Substitutions in a minibinder against MIP18 family-like domain-containing protein

Target, MIP18 family-like domain-containing protein: MTQPSDHGIAAPTTMILHGEVRSIDQFAEDEAALMEAIIAGLRTVTDPEIPVNIYDLGLIYRIELKDDGVVEIDMTLTAPGCPVAGQMLGWVQQAVGVVEGVSDVKMKLVFDPPWDKSRMSDEVQLELGLI

Starting binder: EPPFFAGIPPEIREKAREQFEQSIKENGKPSIEIGFSYKDLKGDDDDDDAIQYYYQLIDAKVYLYYYYQ

A model of the two together, with the target as the first chain:
Amino acid sequence: MTQPSDHGIAAPTTMILHGEVRSIDQFAEDEAALMEAIIAGLRTVTDPEIPVNIYDLGLIYRIELKDDGVVEIDMTLTAPGCPVAGQMLGWVQQAVGVVEGVSDVKMKLVFDPPWDKSRMSDEVQLELGLI
Amino acid sequence: EPPFFAGIPPEIREKAREQFEQSIKENGKPSIEIGFSYKDLKGDDDDDDAIQYYYQLIDAKVYLYYYYQ
Repeated sequence: MTQPSDHGIAAPTTMILHGEVRSIDQFAEDEAALMEAIIAGLRTVTDPEIPVNIYDLGLIYRIELKDDGVVEIDMTLTAPGCPVAGQMLGWVQQAVGVVEGVSDVKMKLVFDPPWDKSRMSDEVQLELGLI
Repeated sequence: EPPFFAGIPPEIREKAREQFEQSIKENGKPSIEIGFSYKDLKGDDDDDDAIQYYYQLIDAKVYLYYYYQ
């Protein structure tokens, strides 16, 4: 579980490789390139209520690179009762599933910890008028 | 009921309740795991219908999760 952001820095997504939490700088070059491509794909998906991509919004709690090209993603929602939650998960799965090297994308909706705006950087929050 | 939930077919809402209740029996708490694969949804002419079914099922389960918090 990632902690909420501290003093204006966005909350980090937990990244898991070979079953262990790792910083991206601990990835081999090909694995780092894969994770970066996955994140780029996630940045193409925009929340329908807050006009920020879902990665910079802090909705992605965990990305795990499994062996064999399977990617697991834990994500959350900005608000209760999102009327398009299923479609948004589909957008995420498609955006990551087309990345070269990804064989399957397994998604989990998680609600603990609850999302709040502090998962975004102070700069993003100021641009949205939230602080 | 919210308008988007009322628009979900009754059969899908019933299925969502079954899965929600089953998750409580199995895990002691409600859970929403989405294990569908994009490639498993690619098929013949029924591809879009299968995808819409899963979207609506997910939407129904999300509603139940928040309603029963």

All structures and binding effects described here are computed, not measured.

1. The binder is changed by Y to E at position 55, V to N at 62 and Y to I at 65. Predicted binding is impaired. In the starting design, these residues line helix 3: Y55 lies against target G86, Q87 and G90, V62 against target L77, and Y65 against target F111. The variant has no reliable pose, possibly because polar groups are costly to bury on this largely nonpolar surface. The starting design remains the incumbent.

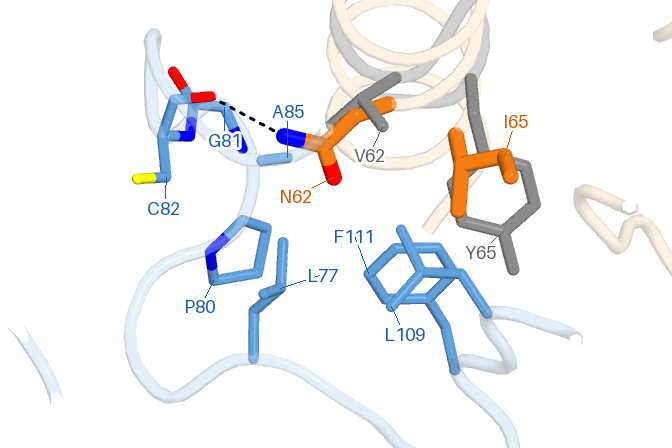
V to N at 62 and Y to I at 65, with old side chains gray, new ones orange, and target L77, P80, G81, C82, A85, L109 and F111 blue. Here and below, any dashes link polar atoms that lie close in one sampled model; some don't hold up in repeat predictions, and the text doesn't count them.

2. Taken together, I to Q at position 34, F to I at 36, I to K at 58 and D to I at 59 appear to disfavor modelled binding. In the incumbent, I34 and I58 both contact target L89, F36 meets target Q93, and D59 hydrogen-bonds to the target backbone at A85 and G86. The variant cannot be placed with confidence. Polar groups beside that leucine could be responsible, as could the isoleucine side chain's inability to hydrogen-bond.

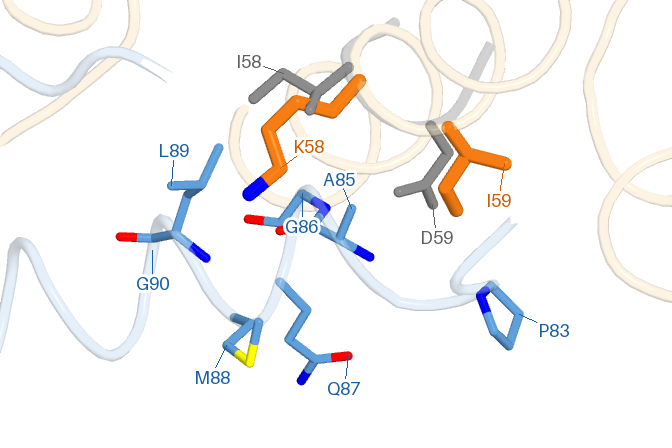
I to K at 58 and D to I at 59, overlaid on the incumbent's pose, with target P83 through G90.

3. In silico, Y to I at position 55 with V to T at 62 should lower affinity. No dependable complex emerges to show the new contacts. Threonine is about the size of valine but would bring a hydroxyl toward target L77, a plausible cost that this pair cannot separate from the change at 55.

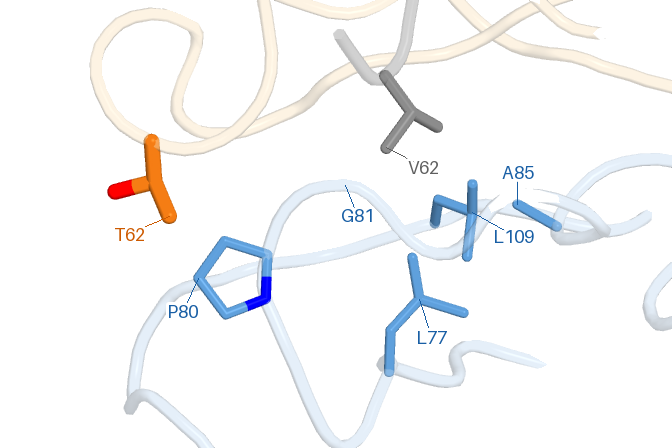
V to T at 62, overlaid on the incumbent's pose, with target L77, P80, G81, A85 and L109.

4. The binder receives F to I at position 4 and D to I at 59. Weaker binding is predicted. The incumbent's F4 rests on target G81 and P83, but the variant's placement is uncertain. Removing D59 again takes away a carboxylate suited to the exposed backbone NH groups at the start of a target helix, which may explain the loss.

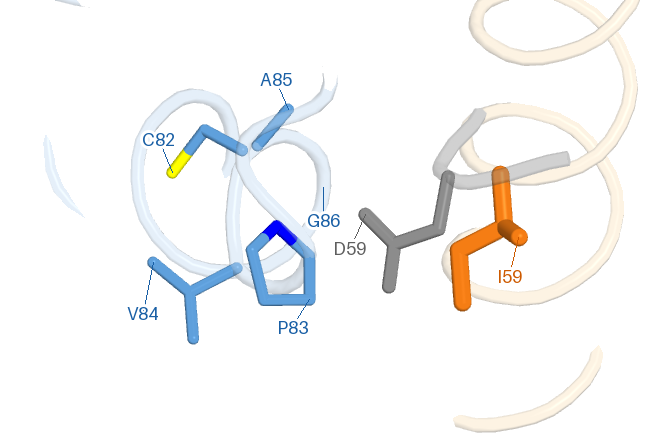
D to I at 59, with target C82, P83, V84, A85 and G86.

5. As a pair, E to P at position 33 and Y to D at 55 appear to disfavor computed binding. E33 normally lies along target K108, and Y55 covers target G86 and G90. With no trustworthy pose, the reasons are conjectural: proline may distort the binder's strand, and a short, charged aspartate may cover the glycines poorly.

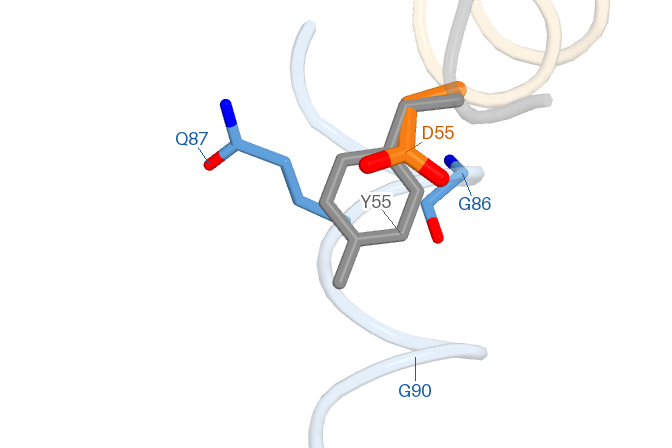
Y to D at 55, with target G86, Q87 and G90.

6. In silico, I to L at position 32, G to N at 35 and Y to I at 55 should raise affinity. L32 keeps target F111 but loses L109, N35 grazes target M107 and K108, and I55 keeps target G86 and Q87 but loses G90. The backbone of binder I34 switches its hydrogen bonding from target M107 to L109, and binder F36 gains target L89, so the benefit may come from a reseated strand. Since I55 is tolerated here, T62 becomes the likelier culprit in variant 3. All three substitutions carry forward.

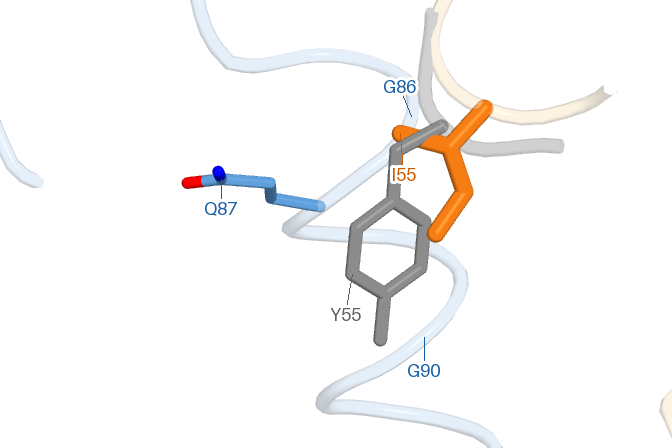
Y to I at 55, with target G86, Q87 and G90.

7. The binder is changed by I to L at position 34, K to R at 39, I to M at 58 and Y to I at 66. Impaired binding is expected, and the incumbent stays. Beforehand, I34 contacts target L109, K39 target D104, I58 target A85, G86 and L89, and Y66 target P80 and G81. Mostly conservative changes leave no convincing pose, suggesting that shape matters as well as hydrophobicity.

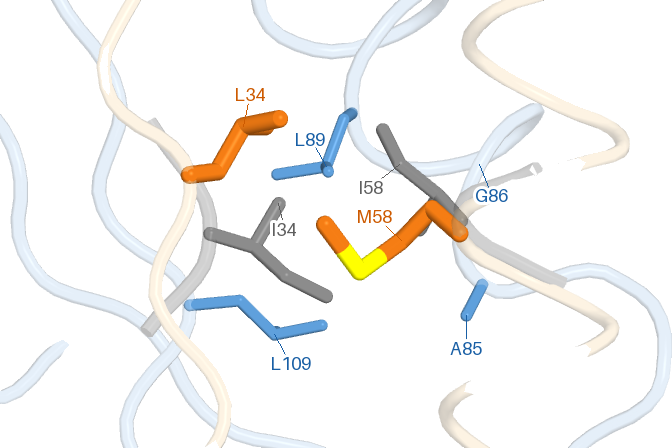
I to L at 34 and I to M at 58, overlaid on the incumbent's pose, with target A85, G86, L89 and L109.

8. Taken together, Y to Q at position 38 and K to F at 61 appear to favor modelled binding. Q38 gives up the tyrosine's contacts with target G90, Q93 and Q94, while F61 reaches target F111 from a previously unengaged position. The pose shifts: binder K29 forms a salt bridge with target D112, and binder L32 leaves target F111 and replaces I34 in backbone pairing with target L109. The new aromatic contact and charge pair plausibly outweigh the losses. Both substitutions join the incumbent.

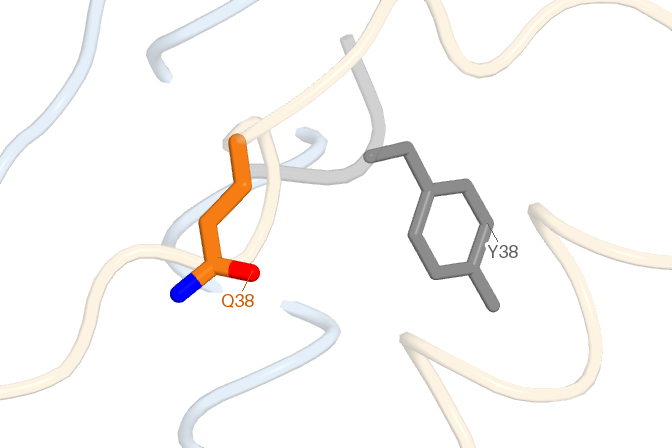
Y to Q at 38, with the old binder overlaid on the new pose and no target residue near enough to draw.

9. In silico, I to R at position 34 with D to T at 59 should lower affinity sharply. The incumbent's I34 now packs against target M107 and pairs with its backbone, while D59 hydrogen-bonds to the backbone of target G86. The variant finds no reliable placement. Arginine may put charge in a nonpolar spot, and threonine may be too short to stand in for aspartate.

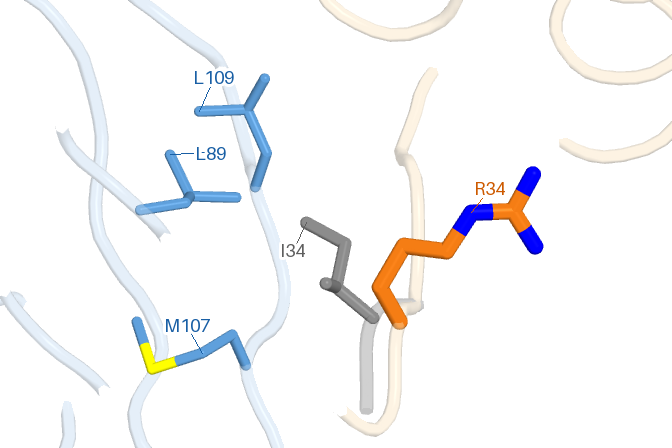
I to R at 34, with target L89, M107 and L109.

10. The binder receives L to W at position 32 and D to E at 59. A large loss of binding is predicted. Both original residues hydrogen-bond to the target backbone, at L109 and G86 respectively, and their replacements cannot be located confidently. Tryptophan may crowd the paired strands. Glutamate preserves the charge, so any harm at 59 probably reflects its extra length.

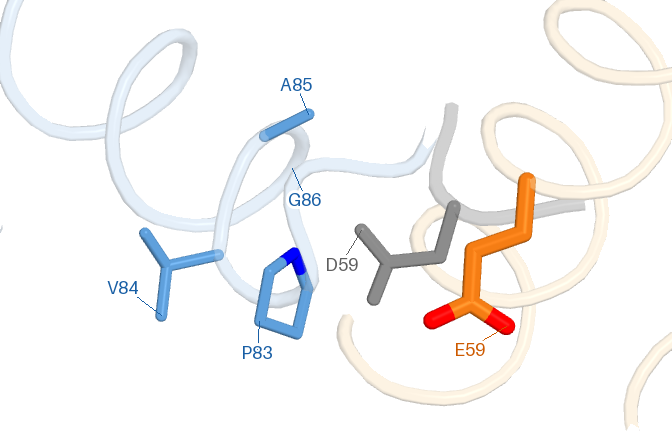
D to E at 59, with target P83, V84, A85 and G86.

11. As a set, L to M at position 32, N to D at 35 and S to V at 37 appear to disfavor computed binding. M32 preserves the backbone pairing with target L109. The trouble more likely lies at target D104: V37 loses the serine's hydrogen bond to it, and D35 places a like charge nearby where asparagine was neutral.

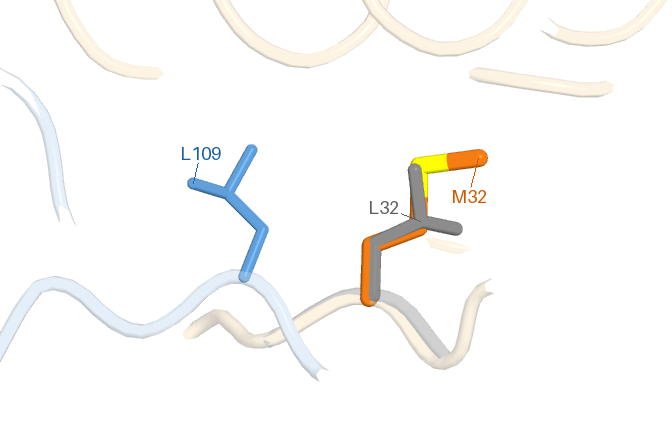
L to M at 32, with target L109.

12. In silico, S to V at position 31, N to T at 35 and I to Y at 55 should lower affinity. V31 adds target V110 to the existing K108 contact, T35 settles against target K106, and Y55 regains target G90. Binder I34 stops packing against target M107, but the contact changes are mostly gains and do not explain the decline.

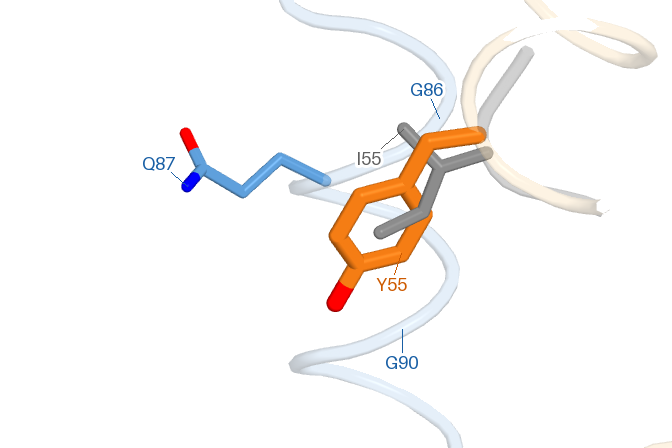
I to Y at 55, with target G86, Q87 and G90.

13. The binder is changed by S to H at position 31 and Y to L at 65. Predicted binding is severely impaired. H31 keeps target K108 and adds V110, L65 keeps target F111 and adds P80, and binder Y66 loses target A79. The contacts hardly account for so large a drop, though target F111 may prefer an aromatic partner. Variant 8 remains the incumbent.

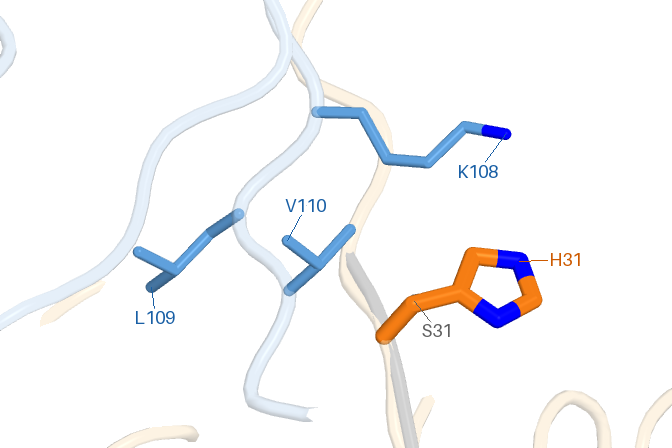
S to H at 31, with target K108, L109 and V110.

14. Taken together, F to Y at position 4, G to K at 7, S to V at 31 and I to V at 58 appear to favor modelled binding. Y4 only brushes target P83, and K7 makes no lasting contact. V58 retains target A85, G86 and L89 with less bulk, while V31 adds target V110. Either valine could help, but neither is isolated, and V31 also occurs in the unsuccessful variant 12. All four substitutions carry forward.

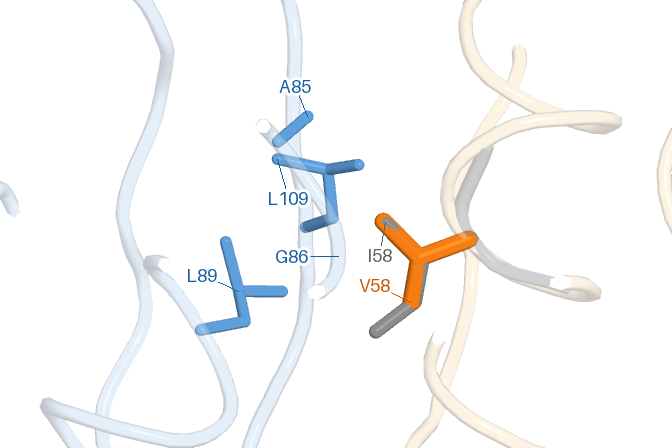
I to V at 58, with target A85, G86, L89 and L109.

15. In silico, N to D at position 35, Q to Y at 38 and I to Y at 55 should lower affinity. The incumbent's N35 now hydrogen-bonds to target Q93 and D104, whereas D35 disengages, consistent with charge repulsion. Y38 recovers target G90, Q93 and Q94, but binder F36 loses target L89 and G90. Y55 reaches nothing beyond what isoleucine covers.

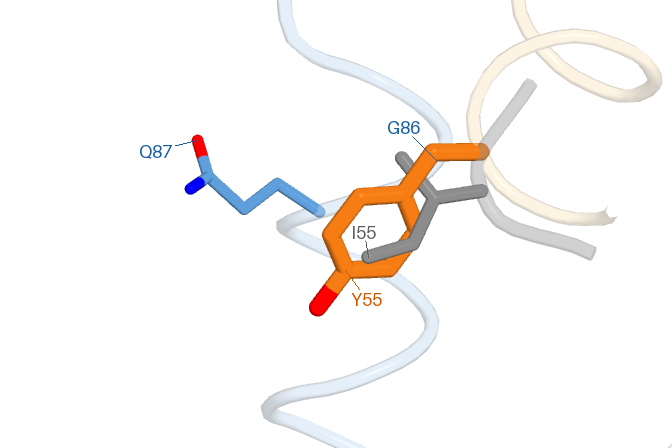
I to Y at 55, with target G86 and Q87.

16. The binder receives P to L at position 30, E to W at 33, Y to M at 66 and Y to H at 67. Much weaker binding is predicted. L30 only skims the target, and H67 has no stable contact. W33 still lies along target K108 but lacks a complementary charge. M66 keeps target P80 and G81 but loses the tyrosine's hydrogen bond to the backbone of target A79, and binder V62 leaves target L77. These losses may outweigh new contacts along the target strand.

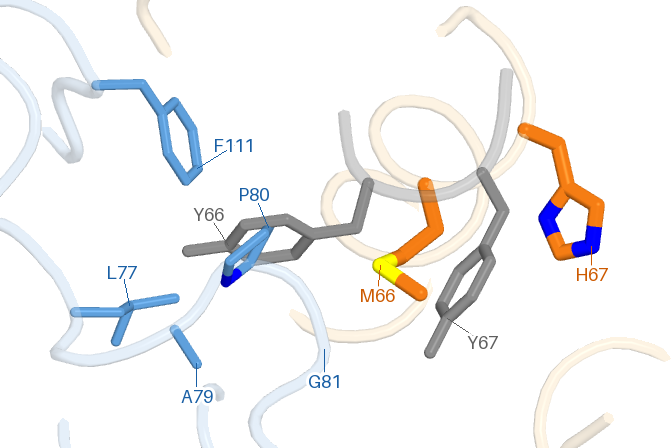
Y to M at 66 and Y to H at 67, with target L77, A79, P80, G81 and F111.

The best design overall is variant 14, which accumulates the substitutions of variants 6, 8 and 14. It is predicted to bind far better than the start, with moderate confidence in its interface.

Final binder: EPPYFAKIPPEIREKAREQFEQSIKENGKPVLEINFSQKDLKGDDDDDDAIQYYIQLVDAFVYLYYYYQ

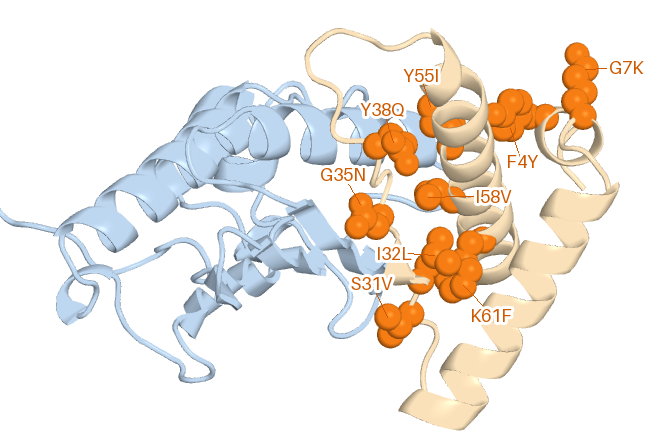
The whole final complex, with the target pale blue, the binder pale orange, and side chains that differ from the start as orange spheres.

The predictions favor a binder that pairs a strand with the target's strand and lays a helix over the adjoining nonpolar surface. Because every variant combines substitutions, the preferences at single positions are inferences. Binder L32 and I34 pair with the backbones of target L109 and M107, and binder F36 covers target L89, G90, Q93 and M107. Around them, the models favor complementary polar groups: K29 for target D112, E33 for target K108, and a neutral N35 for target Q93 and D104.

On the binder's helix, the predictions favor compact aliphatic residues at 55, 58 and 62 against the target helix and L77, aromatic rings at 61 and 65 against target F111, and tyrosine at 66 for the target loop from A79 to G81. Aspartate at 59 suits the backbone of target A85 and G86. Every variant that replaces binder I34, D59 or V62 lacks a reliable pose, so the predictions argue for keeping these, and for avoiding negative charge at 35 or 55, polar groups at 58 or 62, and loss of the tyrosines at 65 and 66.